Engineer: The target is a DUF3168 domain-containing protein, or possibly one domain of it: MIEAKINDTLKTLCDGRISPLVAEQGTQKPYICYTKVSEVYGDVMSGQSYVTYCFQIDVYAKTLFDAETISKQAYEALKPLKPFNVSNHHDYESDTGLYRATLEFFLLN

The starting nanobody, numbered sequentially rather than by an antibody scheme, is: QVQLVESGGGLAKPGGSLRLSCVATGTSSRPYIMGWYRQAPGKDRELVAEILVNGRENYADSVKGRFTISRDDAKNAVYLQMSDLKSEDTAVYYCNIEILYLRGRKVEEYQYWGQGTRVTVSS

Predicted structure:
Amino acid sequence: MIEAKINDTLKTLCDGRISPLVAEQGTQKPYICYTKVSEVYGDVMSGQSYVTYCFQIDVYAKTLFDAETISKQAYEALKPLKPFNVSNHHDYESDTGLYRATLEFFLLN
Amino acid sequence: QVQLVESGGGLAKPGGSLRLSCVATGTSSRPYIMGWYRQAPGKDRELVAEILVNGRENYADSVKGRFTISRDDAKNAVYLQMSDLKSEDTAVYYCNIEILYLRGRKVEEYQYWGQGTRVTVSS
Repeated sequence: MIEAKINDTLKTLCDGRISPLVAEQGTQKPYICYTKVSEVYGDVMSGQSYVTYCFQIDVYAKTLFDAETISKQAYEALKPLKPFNVSNHHDYESDTGLYRATLEFFLLN
Repeated sequence: QVQLVESGGGLAKPGGSLRLSCVATGTSSRPYIMGWYRQAPGKDRELVAEILVNGRENYADSVKGRFTISRDDAKNAVYLQMSDLKSEDTAVYYCNIEILYLRGRKVEEYQYWGQGTRVTVSS
């Protein structure tokens, strides 16, 4: 399962505080959430098919520097999976008082 | 605007070789699929070869062992090395790329085509 590969890749970060979709209430900072945004199925040629996954990795931290640093570490850890069209951005969640660094990318399986 | 510039077509003798090139401009995104299609007079357009961003290659049965596809992502280019050409390879060859974009939480797929380059194989 592609989600298991993502989890295994990232689990050395944030002392293993890596959750699908959302983190449990009370999770210590920083932490990472990962989301499979979509699957795109390709055309079958000569009986072969392929699937492209779109993932979002959110790093939540008390400072922007920590969020961006951990996001960069996540990107480096993900390189063996050969992500493409990688982008990042960040924002601040006023409800939680946390910075969020978001990494978005595609994986072809 | 994404534009595909094709080159390398022309006249060849049976058994000869040609190398088609296609360069995509107007985008910084790596196409997840790049490929070549061909259309002979009176026939439907058919896939010749494609190469995915992970390097996986697919070929039509009629060209396996004779044609080789490759890509250079630094140039956003795709190539078709055609060897052991046969008269049945005569067609207009079209470059094709497919690009995925993430817009918000929605994946959008765009497909782009070149203008075509003519390959003629005759004695």

Analyst: Nothing here has been made or tested; all structures and binding effects are predictions.

Engineer: The first step takes the nanobody's Asn54 to Asp in CDR2 and Leu102 to Pro in CDR3. What happens?

Analyst: The pair is expected to hurt. Neither version docks convincingly, so contacts cannot say why. The start remains the baseline.

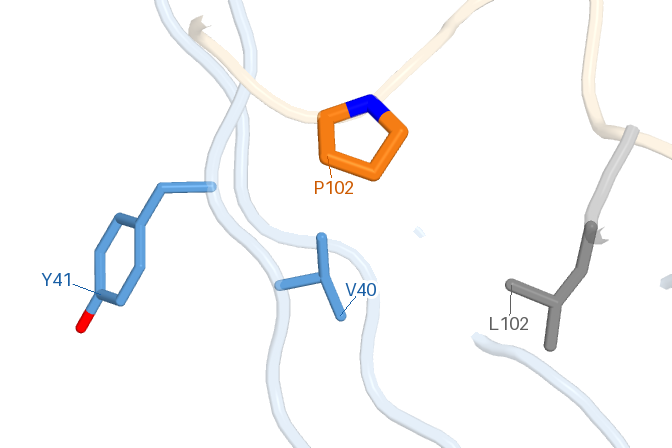
Leu102 to Pro near target Val40 and Tyr41, with the old binder overlaid on the new pose (old side chain gray, new orange, target blue). Only one of the repeated predictions is pictured each time, with dashes for its possible hydrogen bonds; the text follows the consensus of the predictions, so the two can differ.

Engineer: And that pair together with Ser29 to Trp in CDR1 and Gly104 to Arg in CDR3?

Analyst: This is a better predicted binder and becomes the baseline. A defined pose appears: Trp29 rests on target Asn85, Asp54 on target Leu108, and Pro102 on target Glu104 and Phe106, while Arg104 hydrogen-bonds to target His89. Either added replacement, or both, could make the difference.

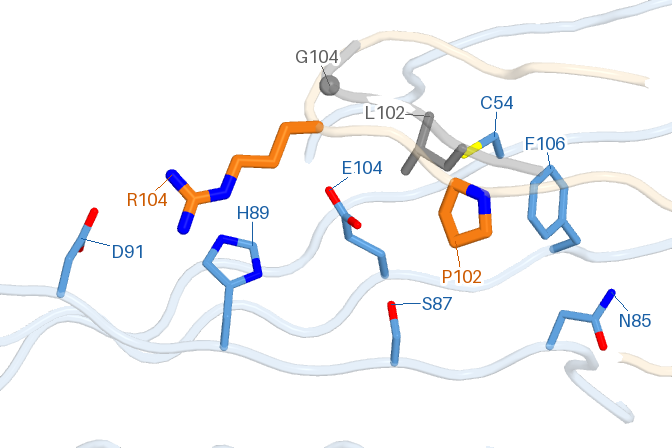
Leu102 to Pro and Gly104 to Arg, with target His89, Glu104 and Phe106.

Engineer: What about Asn58 to Ser in CDR2?

Analyst: It is predicted to boost binding greatly, so it stays. Asn58 lay against target Ser46; serine meets target Val44 and hydrogen-bonds to the backbone of target Met45. The binder's Glu50 also engages Met45, and its Tyr32 reaches target Thr52. The shorter side chain probably lets CDR2 settle closer.

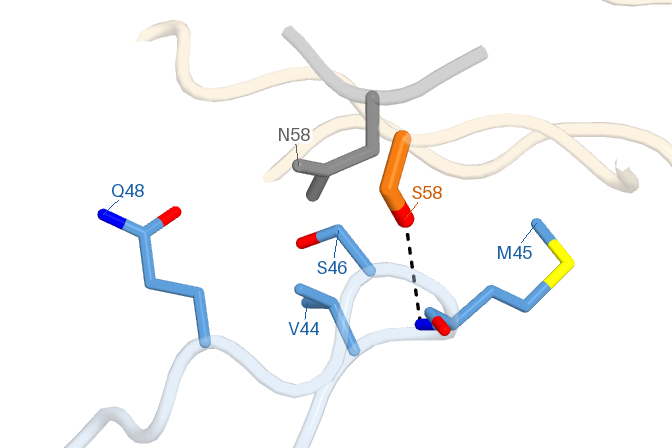
Asn58 to Ser beside target Val44, Met45 and Ser46.

Engineer: Suppose we take Asp54 to Glu and Ser58 to Asn.

Analyst: That is a far poorer predicted binder, and we drop it. Without a reliable pose, the contacts with target Leu108, Val44 and Met45 are no longer supported. Undoing the serine plausibly contributes, though glutamate may too.

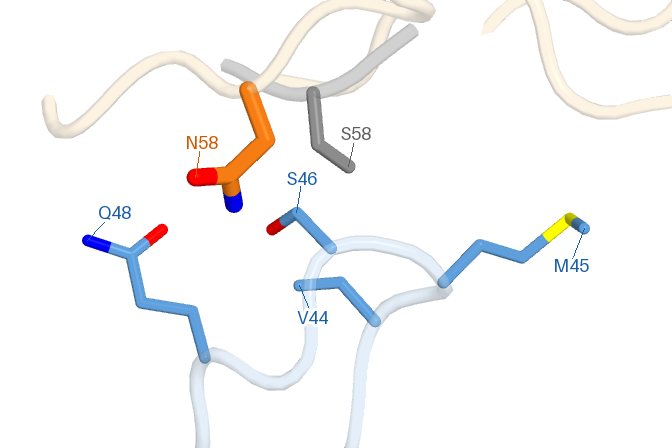
Ser58 to Asn beside target Val44 and Met45.

Engineer: How about Asp54 to Ile, with Arg103 to Leu, Lys106 to Trp and Val107 to Lys in CDR3?

Analyst: Together they are expected to hurt badly, so the baseline stands. Ile54 still meets target Leu108 and Leu103 finds target Val37, but Trp106 and Lys107 make no lasting contact. Val107 had covered target Cys54 and Phe106, a nonpolar patch that may suit lysine poorly.

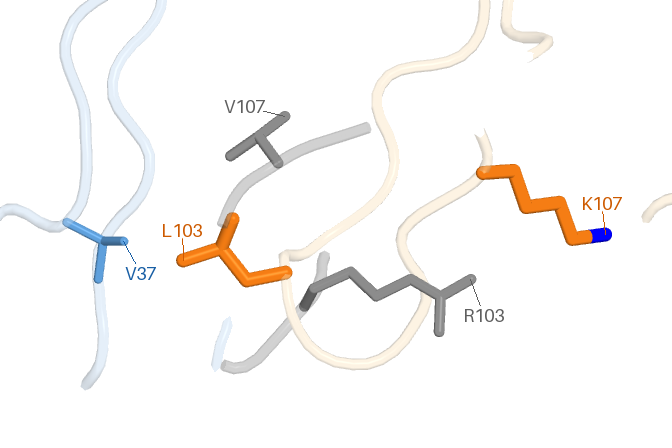
Val107 to Lys and Arg103 to Leu near target Val37, with the old binder overlaid on the new pose.

Engineer: What does Leu52 to Val do in CDR2?

Analyst: The nanobody is predicted to bind much more weakly, so leucine stays. It sits among target Val44, Tyr50 and Leu108, and with valine the docking becomes uncertain. Valine is probably too short to span that hydrophobic cluster.

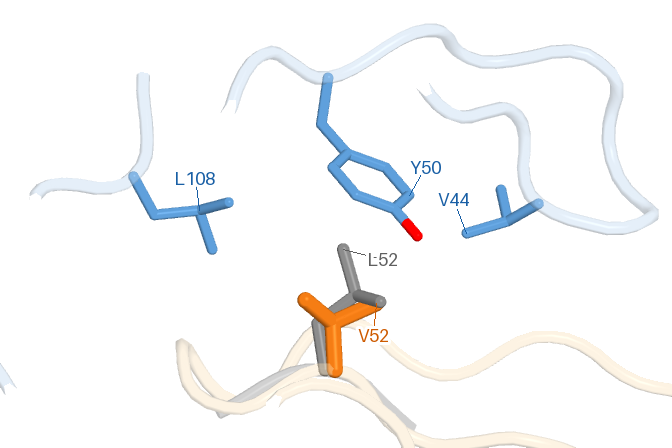
Leu52 to Val among target Val44, Tyr50 and Leu108.

Engineer: And Arg56 to Thr, in the same loop?

Analyst: It is predicted to be very harmful and is discarded. Arginine hydrogen-bonds to the backbone of target Ser49, whereas threonine holds no stable contact, presumably lacking the reach. The binder's Tyr32 and Glu50 also lose packing against target Thr52 and Met45, respectively.

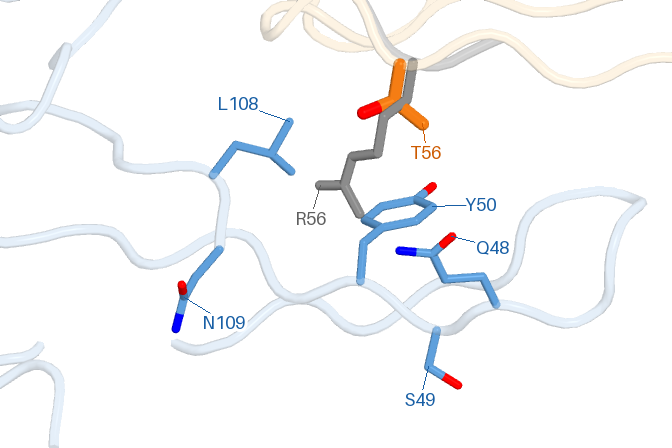
Arg56 to Thr near target Ser49 and Asn109.

Engineer: What if we combine Leu52 to Phe with Arg56 to Ala?

Analyst: Predicted binding diminishes sharply, and we keep neither. No dependable pose remains. Alanine cannot supply the bond to target Ser49, and phenylalanine may crowd leucine's site, but their effects cannot be separated.

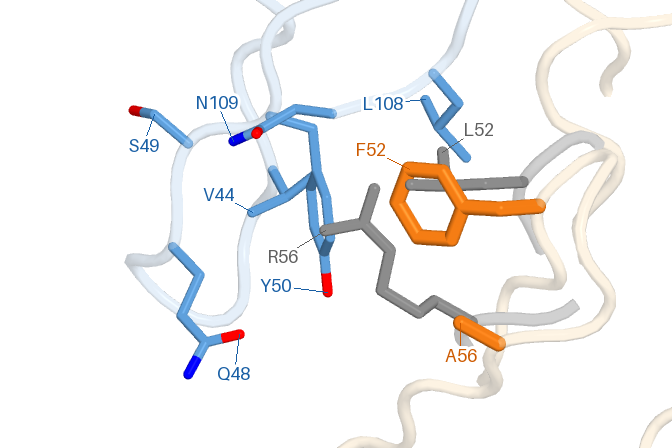
Leu52 to Phe and Arg56 to Ala, with target Val44, Ser49, Tyr50 and Leu108.

Engineer: Take Arg56 to Lys, Leu100 to Ile, Arg103 to Leu and Arg105 to Pro.

Analyst: This set is also expected to hurt severely and is dropped. The pose is again unresolved. In the baseline, Leu100 lies on target Thr52 and Phe106, and Arg105's backbone bonds to target Gln56. Proline restricts the backbone and lacks an amide hydrogen, but it is only one suspect.

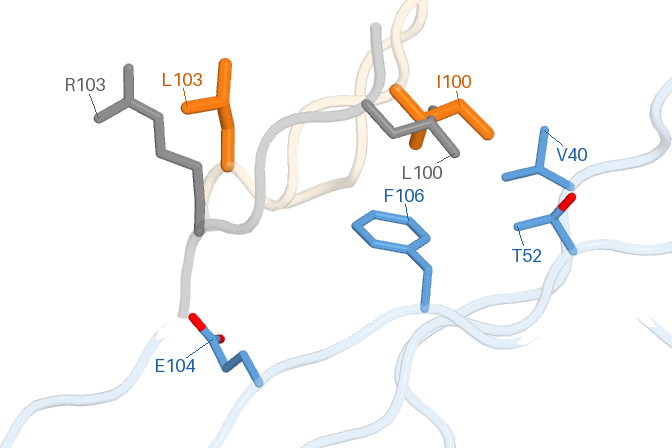
Leu100 to Ile and Arg103 to Leu, with target Thr52, Glu104 and Phe106.

Engineer: In CDR1, what about Arg30 to Tyr and Tyr32 to Ile?

Analyst: They give a poorer predicted binder, leaving the baseline unchanged. Tyr30 keeps the backbone bond to target Asn85. Ile32 retains target Thr52 and Phe84 but misses Tyr50, perhaps for want of a long aromatic side chain. CDR3 also loses backbone bonds to target Asn85 and Glu104.

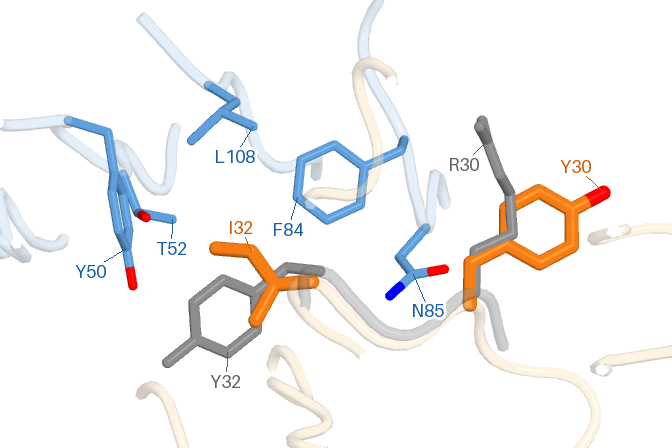
Tyr32 to Ile and Arg30 to Tyr, with target Tyr50, Thr52, Phe84 and Asn85.

Engineer: Does Tyr101 to Phe in CDR3 matter?

Analyst: It is predicted to be harmless but no real gain, so it is not adopted. Either ring only grazes target Phe106, suggesting the hydroxyl adds little. The binder's Tyr32 slips off target Thr52 without evident cost.

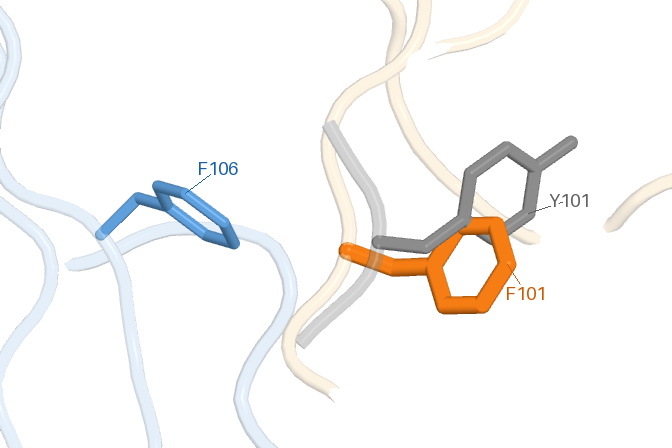
Tyr101 to Phe near target Phe106.

Engineer: And Tyr101 to Thr with Arg105 to Gly?

Analyst: These are expected to help, and both enter the baseline. Thr101 still just brushes target Phe106, while the backbone bond at binder position 105 switches from target Gln56 to Glu104. Glycine's flexibility may permit this, though threonine could share the credit.

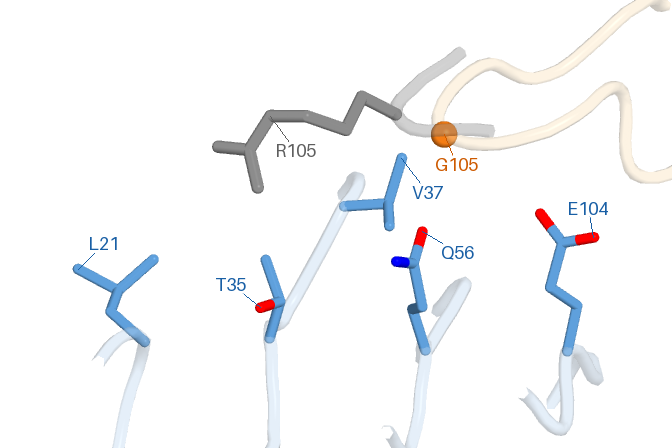
Arg105 to Gly, with target Gln56 and Glu104.

Engineer: What comes of Tyr32 to Asp with Pro102 to Ile?

Analyst: The result is predicted to bind more weakly and is set aside. Ile102 adds target Cys54 to proline's contacts, but Asp32 keeps target Phe84 while losing Tyr50. The binder's Val107 also leaves target Phe106. A short, charged residue may fit poorly between aromatic rings.

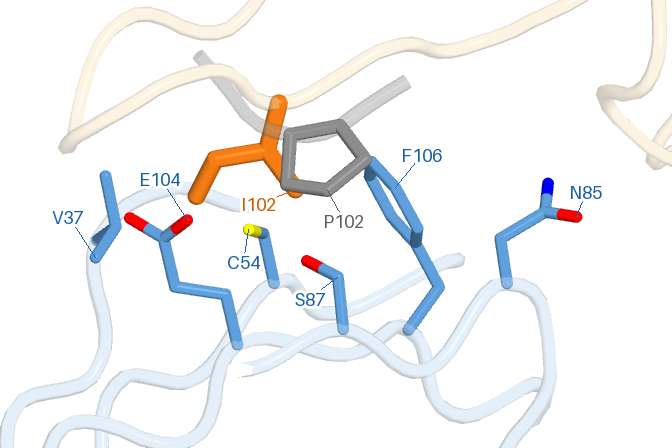
Pro102 to Ile, with target Cys54, Glu104 and Phe106.

Engineer: Consider Ser58 to Met, Tyr59 to Trp, Leu100 to Ser and Pro102 to Thr.

Analyst: That is predicted to be very harmful, so none carries forward. Thr102 gains a hydrogen bond to target Glu104, but Ser100 loses target Thr52 and the backbone bond to Asn85. Trp59 finds no steady partner. Although Met58 touches target Val44, the binder's Glu50 and Leu52 pull away from it. The lost packing may outweigh the new bond.

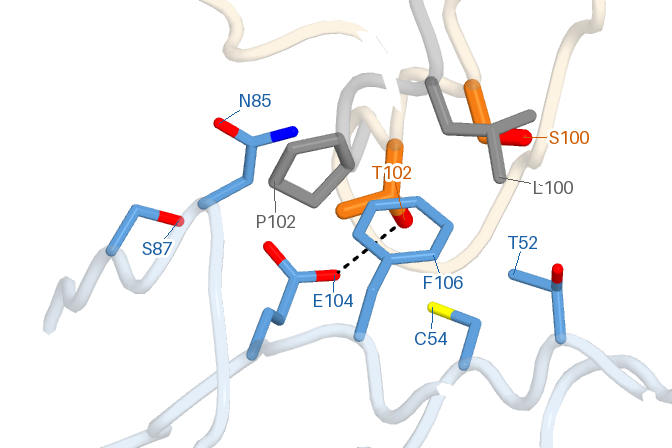
Pro102 to Thr and Leu100 to Ser, with target Thr52, Asn85, Glu104 and Phe106.

Engineer: How do Val53 to Ile in CDR2 and Arg103 to Ser fare?

Analyst: They are predicted to boost binding and join the baseline. The partners are unchanged: Ile53 lies on target Phe84 and Leu108, and Ser103 skims target Glu104. Isoleucine may fill its hydrophobic site better, but the contacts do not settle the cause.

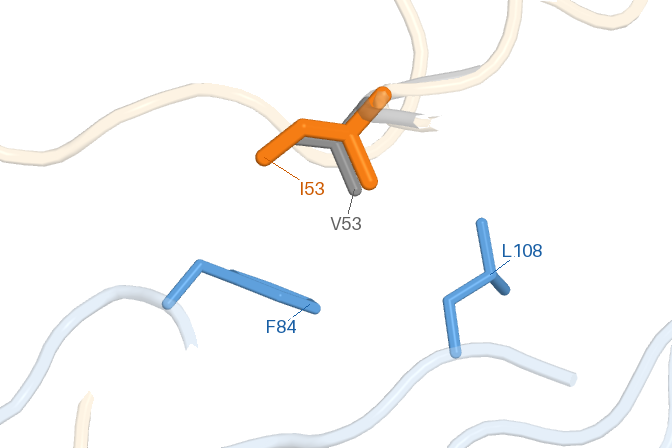
Val53 to Ile against target Phe84 and Leu108.

Engineer: What about Arg30 to Val, Arg56 to Lys, Tyr59 to Leu and Gly105 to Ala?

Analyst: This is a much poorer predicted binder, so the baseline holds. Val30 and Ala105 keep their backbone bonds, and Leu59 remains marginal. Arg56 had bonded to the backbone of target Ser49 and Asn109, but lysine only brushes target Gln48. That suggests positive charge alone cannot replace arginine's branched hydrogen-bond donor, though the replacement is not isolated.

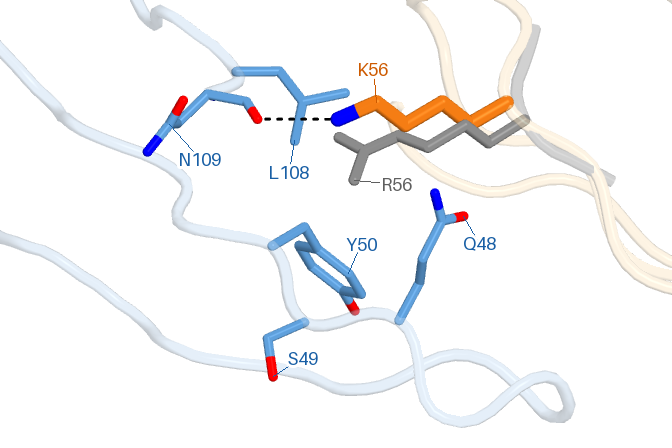
Arg56 to Lys near target Gln48, Ser49 and Asn109.

Engineer: And Tyr32 to Glu with Gly105 to Val?

Analyst: They are expected to hurt greatly and are not kept. Glu32 hydrogen-bonds to target Thr52 but gives up target Tyr50. Val105 loses glycine's backbone bond to target Glu104, as does neighboring Arg104. A branched residue may distort this loop, though either replacement could be responsible.

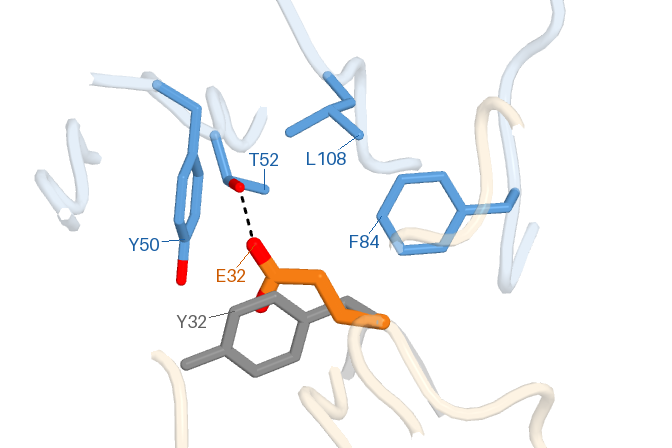
Tyr32 to Glu, with target Tyr50, Thr52 and Phe84.

Engineer: Which design comes out best?

Analyst: The baseline reached with Val53 to Ile and Arg103 to Ser, a far better predicted binder than the start: QVQLVESGGGLAKPGGSLRLSCVATGTSWRPYIMGWYRQAPGKDRELVAEILIDGRESYADSVKGRFTISRDDAKNAVYLQMSDLKSEDTAVYYCNIEILTPSRGKVEEYQYWGQGTRVTVSS

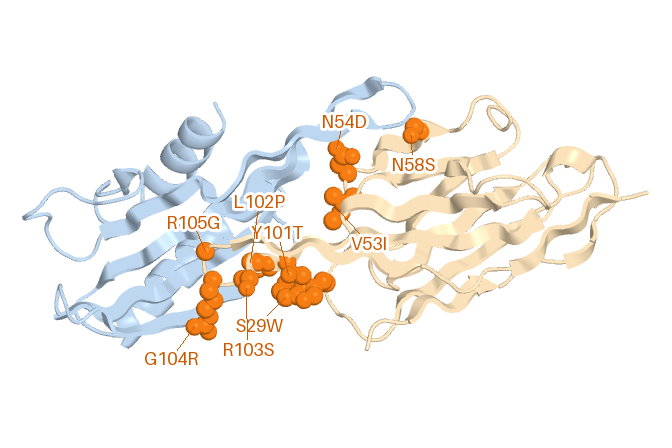
The final complex, with the target pale blue, the binder pale orange and side chains changed from the start as orange spheres.

Engineer: So what does this target want from a binder?

Analyst: The predictions favor nonpolar coverage of its strands and nearby loops. The binder's Leu52 and Ile53 cover target Val44, Tyr50, Phe84 and Leu108, aromatic Tyr32 spans target Tyr50, Thr52 and Phe84, and Leu100, Pro102 and Val107 gather around target Phe106.

They also favor hydrogen bonds involving backbone: long Arg56 to target Ser49 and Asn109, small Ser58 and Glu50 to target Met45, and the main chain of Arg104 and flexible Gly105 to target Glu104.

Single replacements argue most directly for the binder's Leu52, Arg56 and Ser58, so avoid shortening the first two or restoring asparagine at the third. Combined replacements more tentatively discourage acidic residues at binder position 32, polar ones at 100 and 107, and trading hydrophobic packing for a new hydrogen bond.